User: How does a binder grip a site that combines a strand's polar backbone with greasy side chains on the neighbouring helix and loops? My target is a DUF2922 domain-containing protein from a Bacillota bacterium, and I have an 80-residue minibinder.

Target: METTLQLVFLNAGGGRVTLSIPQPLADLTAVTVEAAMDQIINANVFVSAGGGLTSKVRAVLVSRQTEEIAEF

Starting binder: DDDEELRAVSNPSEKVVEKAAREVVEKFGSEPRFVSAVYSPSSANRKYLLHFVDDKGNVYLVIIDEDGNIYLAFNLRKAQ

Predicted structure:
């Protein structure tokens, strides 16, 4: 199983920027993730094509499972 | 409509990674293991978000540039 935490922000131009963190811990909470996203915005160092990060859109935990049924 | 994804890429220099790991030890008292880095595109002084873990299940995020300046060190599990 592959797990990725996707942090989705808005930039100054209204565009979306996704920050992907592979294999995060399973017991993340909305409170801790929100705090991390606020700190990333406040650091003000990630400049996208549409400007710096300005607000939080969502945090998504994406899991992918692959099972090989057969090999020929 | 400027959807943009920052992704894991080639690691920054060993010295940059080591400095970020030292900051984690100094701030959190943990010996971290480096996992991955993503970077901000189109930056002359590239900023990295470095992802570390430890044996206790903590996830550390460090924002550092190529000159070794640290902008954030944060324990994602503890929100600090």
């Amino acid at each position: 199983m592959e797990t990725t935490l996707q942090l989705v922000f808005l930039n100054a131009g209204g565009g979306r920027v996704t920050l992907s963190i592979p294999q995060p811990l399973a017991d993340l909470t909305a409170v801790t993730v929100e705090a991390a996203m606020d700190q990333i915005i406040n650091a003000n160092v990630f400049v996208s094509a549409g400007g710096g990060l300005t607000s939080k859109v969502r945090a998504v935990l994406v899991s992918r499972q692959t099972e090989e049924i057969a090999e020929f | 409509d400027d959807d943009e994804e920052l992704r894991a890429v080639s690691n920054p220099s060993e010295k940059v990674v080591e400095k970020a790991a030292r900051e984690v030890v100094e701030k959190f008292g943990s010996e971290p293991r480096f996992v991955s880095a993503v970077y901000s595109p189109s930056s002359a002084n590239r900023k990295y978000l470095l992802h570390f873990v430890d044996d206790k299940g903590n996830v550390y995020l460090v924002i550092i540039d190529e000159d070794g300046n640290i902008y954030l060190a944060f324990n994602l599990r503890k929100a600090q």

Model: It has to replace the hydrogen bonds that water supplies while covering the nonpolar surface. All structures and binding effects here are computed, not measured. Residues are the binder's unless assigned to the target, and each variant is built on and compared with the incumbent, the best design so far.

User: Is the E4D, L49F variant a stronger binder than the start?

Model: No, it is predicted to be far weaker. E4 pairs with the target backbone at R16 and T18, and L49 rests against target F46. The variant has no reliable placement, so neither the shorter acid nor the bulkier ring can be singled out.

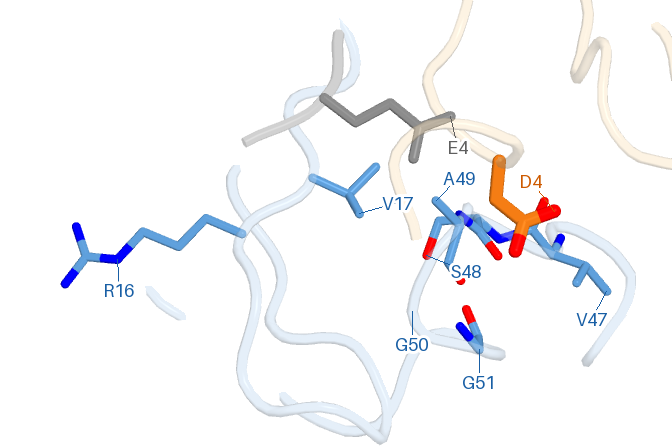
E4D overlaid on the earlier pose near target R16, S48 and A49, with the old side chain gray, the new orange and the target blue. Only one of the repeated predictions is pictured each time, with dashes for its possible hydrogen bonds; the discussion ignores those that don't recur across predictions.

User: Could E5P, N58K and L76V cost some grip?

Model: Yes, the predicted grip loosens greatly. E5 originally hydrogen-bonds to target S20, N58 grazes target L25, and L76 meets target L28. The new contacts are uncertain, though proline may disrupt the first strand.

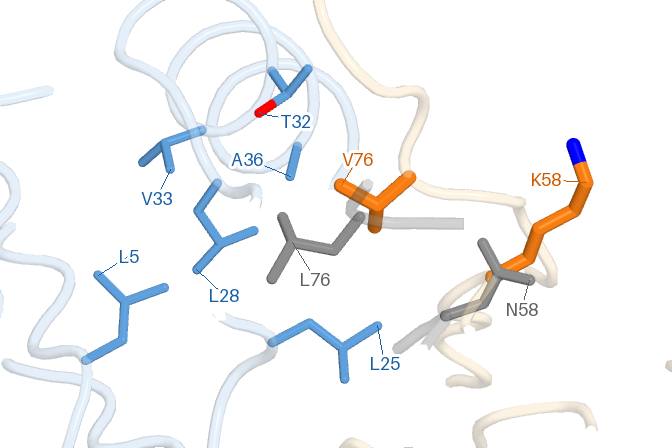
L76V and N58K near target L25, L28 and T32.

User: What happens to affinity with V38L and S43Q?

Model: Predicted affinity rises, making this the incumbent. On the second strand, leucine settles against target L19, which valine only brushes. Loop residue 43, previously without steady contact, now hydrogen-bonds to the target backbone at V45 and V47 and leans on target F46. Extra reach plausibly helps at either position.

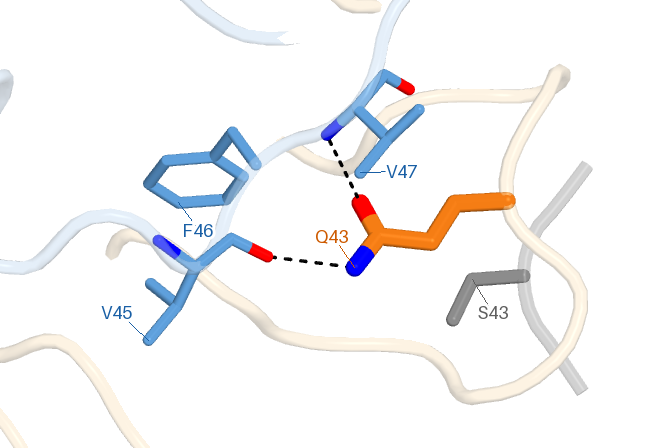
S43Q beside target V45, F46 and V47.

User: Are Q43R and L76A harmful or helpful?

Model: Very harmful, the prediction says, and no dependable complex emerges. Arginine may not reproduce glutamine's bonds to the target backbone, and alanine may fall short of target L28.

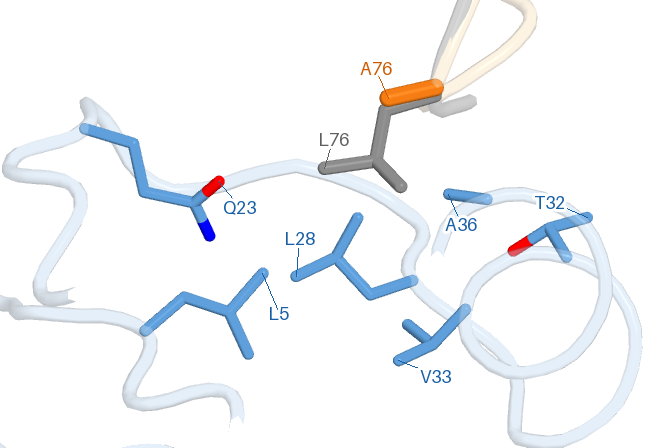
L76A overlaid on the earlier pose near target L28 and T32.

User: Does the H51L, I63Y, F74L variant bind more strongly?

Model: No, predicted binding is much weaker. In the incumbent, H51 touches target I21 and P22, I63 meets target V45 and F46, and F74 covers the target helix. With the new arrangement unresolved, the cause stays open.

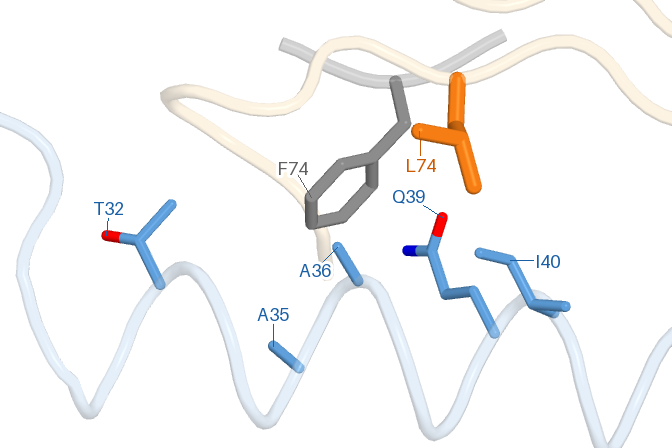
F74L near target A35, A36 and Q39.

User: Could D3E, L6V and L72N loosen the grip?

Model: Yes, the modelled grip loosens sharply. Position 3 stays marginal, and V6 keeps touching target L19 and F46 but loses the backbone bond to target T18. Polar N72 gives up leucine's packing against target Q39 and I40. Either loss could matter.

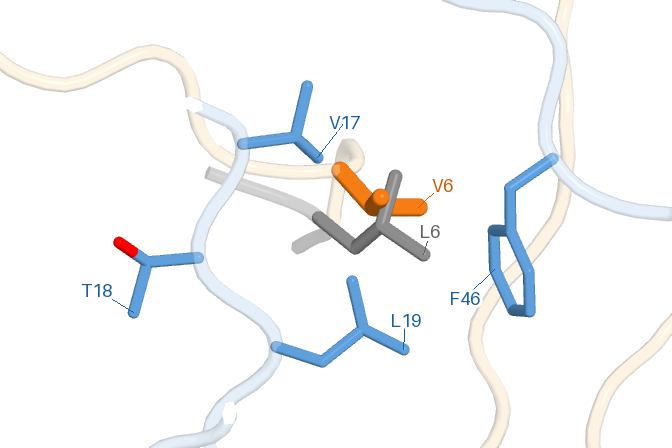
L6V beside target T18, L19 and F46.

User: How does affinity respond to F34Y, F74I and R77A?

Model: Computed affinity rises, and all three carry forward. Position 34 makes no steady contact either way, I74 keeps only target A36 from phenylalanine's helix contacts, and A77 loses the salt bridge to target D27. These contacts don't explain the gain.

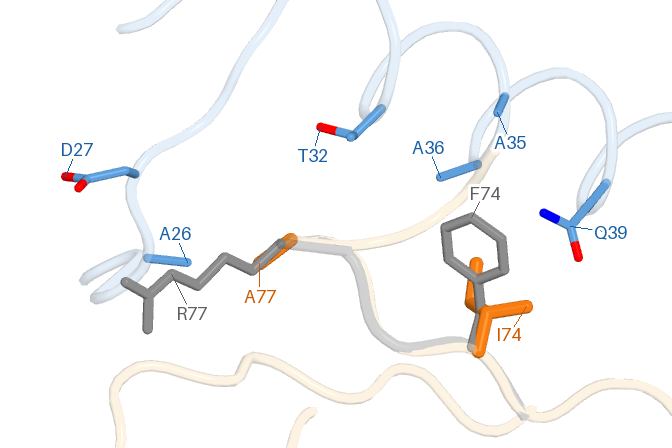
F74I and R77A near target D27 and A36.

User: Do D2N, E26K and N75E harm or help the complex?

Model: They are predicted to harm it. N2 only skims target R16, as aspartate does, helix position 26 stays out of contact, and E75 newly grazes target T32. S42 loses a bond to the backbone of target A49, which may contribute.

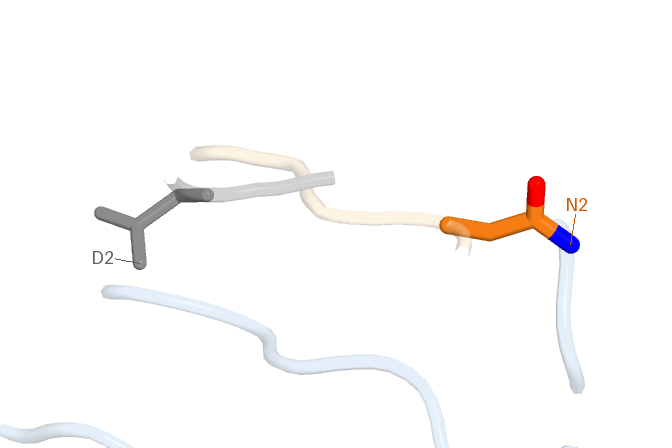
D2N with the old binder overlaid on the new pose and no target residue close enough to draw.

User: Is the E5W, K78L variant stronger than the incumbent?

Model: No, far weaker in the model. Tryptophan loses glutamate's hydrogen bond to target S20, and L78 loses a faint contact with target T32. Backbone bonds from E4 to target R16 and L6 to target T18 also vanish, suggesting disturbed strand pairing.

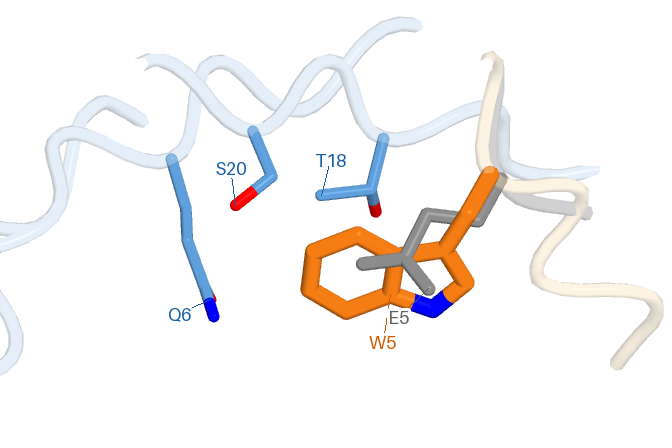
E5W near target T18 and S20.

User: Could E4I, E5R and I63G weaken the hold?

Model: Yes, the predicted hold weakens severely. I4 still touches target S48 but loses the strand pairing, R5 disengages from target T18 and S20, and glycine leaves no side chain to cover target V45 and F46.

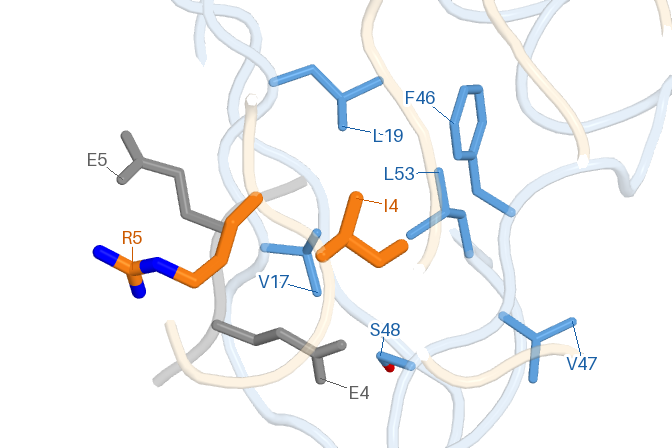
E4I and E5R near target V17, F46 and S48, with the old binder overlaid on the new pose.

User: What do D2N, P12L and H51T do to affinity?

Model: Expected affinity rises, giving a new incumbent. N2 now pairs with the backbone of target R16, while position 12 stays off the interface. The smaller T51 keeps target I21 and leaves target P22, which V35 picks up. E4 gains hydrogen bonds to target N11 and G50. D2N also appears in an earlier losing variant, so the combination gets the credit.

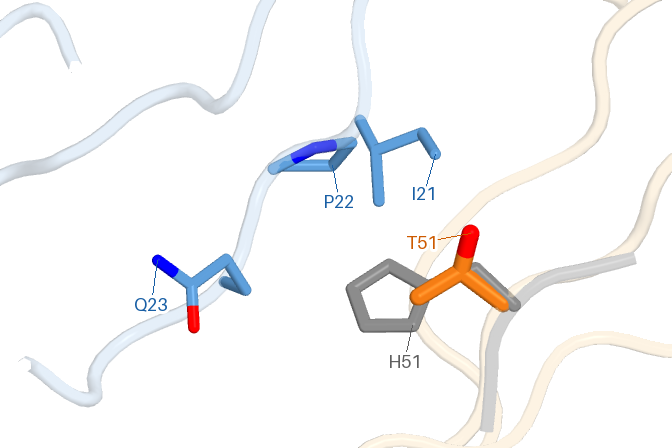
H51T beside target I21 and P22.

User: Are E4D, Q43H and L49F helpful or harmful?

Model: Very harmful by prediction, with no trustworthy binding geometry. Aspartate and histidine may miss the hydrogen bonds that E4 and Q43 make to the target's V45–G50 loop, and phenylalanine may fit differently against target I21 and F46.

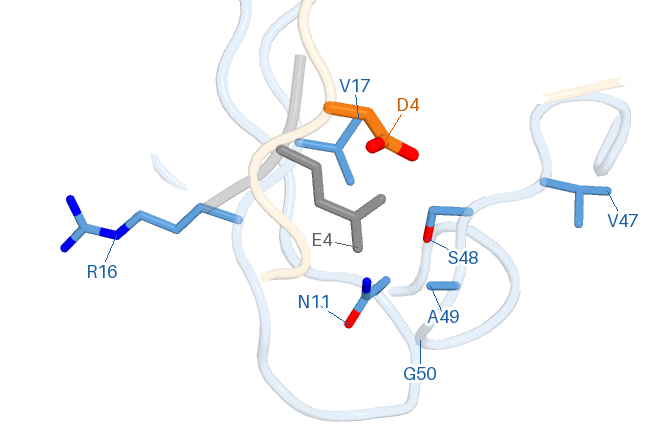
E4D near target N11, R16, A49 and G50.

User: Do L49Y and G57K make a stronger binder?

Model: No, predicted binding is equivalent, so the incumbent stays. Tyrosine gives up leucine's close fit against target I21 and F46. K57 lies along target L25 to D27 and adds a backbone bond, where glycine hardly makes contact. Gain and loss may cancel.

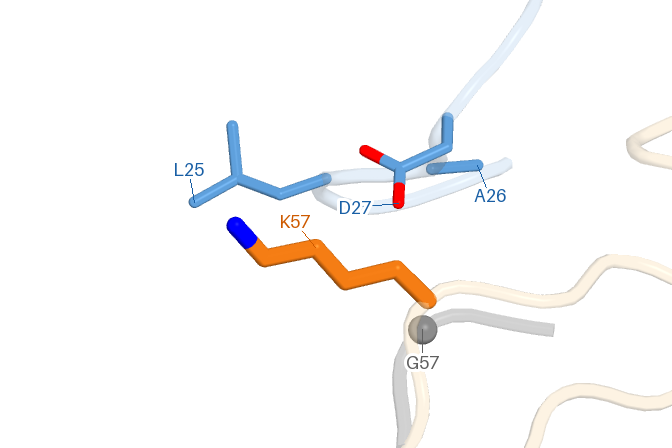
G57K beside target L25, A26 and D27.

User: Might Q43F and A79Q cost some grip?

Model: Yes, the computed grip loosens greatly. Phenylalanine still meets target F46, but its ring cannot make glutamine's hydrogen bonds. Q79 keeps alanine's helix contacts and adds a bond to target Q39, apparently without compensating.

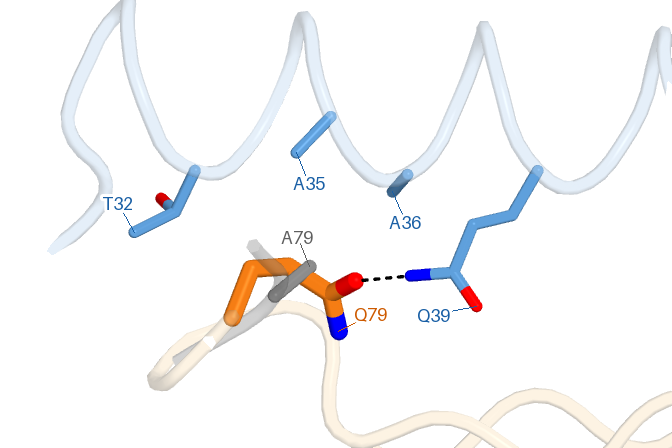
A79Q near target T32, A35, A36 and Q39.

User: What happens to affinity with D3E and E5R?

Model: Predicted affinity holds about steady, and neither edit is kept. Position 3 still just brushes target R16. R5 lies against target T18, as glutamate does, and bonds to target S20, suggesting that either charge can fit.

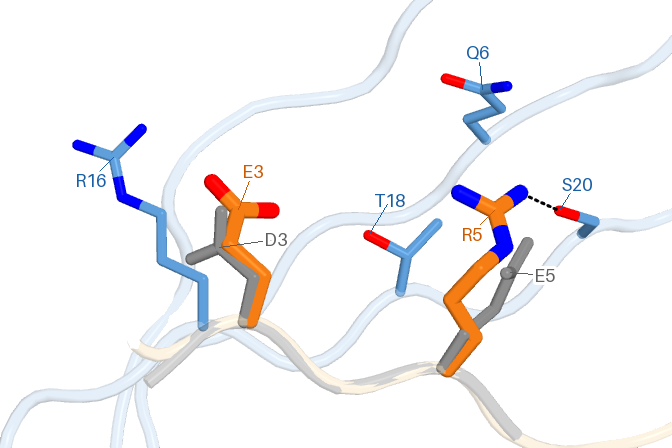
E5R and D3E near target R16, T18 and S20.

User: Are L38V, Q43A and K78R harmful or helpful?

Model: They are predicted to be very harmful. Valine withdraws from target L19, alanine loses the bonds to target V45 and V47, and R78 drops a light contact with target T32. Lost reach at 38 and 43 is a plausible cause.

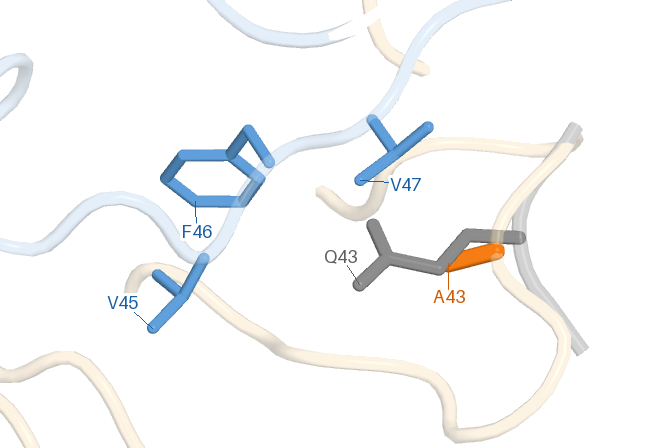
Q43A beside target V45, F46 and V47.

User: Which design comes out best?

Model: The one carrying D2N, P12L, F34Y, V38L, S43Q, H51T, F74I and R77A. It is predicted to bind far better than the start, with a confidently modelled interface.

Final binder: DNDEELRAVSNLSEKVVEKAAREVVEKFGSEPRYVSALYSPSQANRKYLLTFVDDKGNVYLVIIDEDGNIYLAINLAKAQ

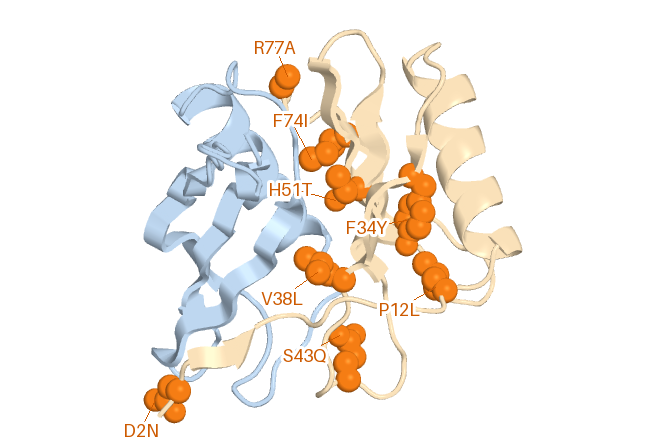
The final complex, with the target pale blue, the binder pale orange and side chains that differ from the start as orange spheres.

User: What does this target want from a binder?

Model: The predictions favor backbone pairing from positions 2, 4 and 6 to target R16 and T18, with glutamate at 4 and glutamine at 43 reaching the target's V45–G50 loop. They favor aliphatic side chains at 6, 38, 49 and 63 around target L19, I21 and F46, and at 72, 74 and 76 along the target's helix and L28. A compact threonine fits at 51, position 5 accepts a long polar side chain of either charge, and the salt bridge at 77 appears dispensable.

They disfavor replacing E4 or Q43, putting proline or tryptophan at 5, and shortening L6, L38, I63 or L76, or making L72 polar. Every variant combines edits, so these single-position lessons remain inferences.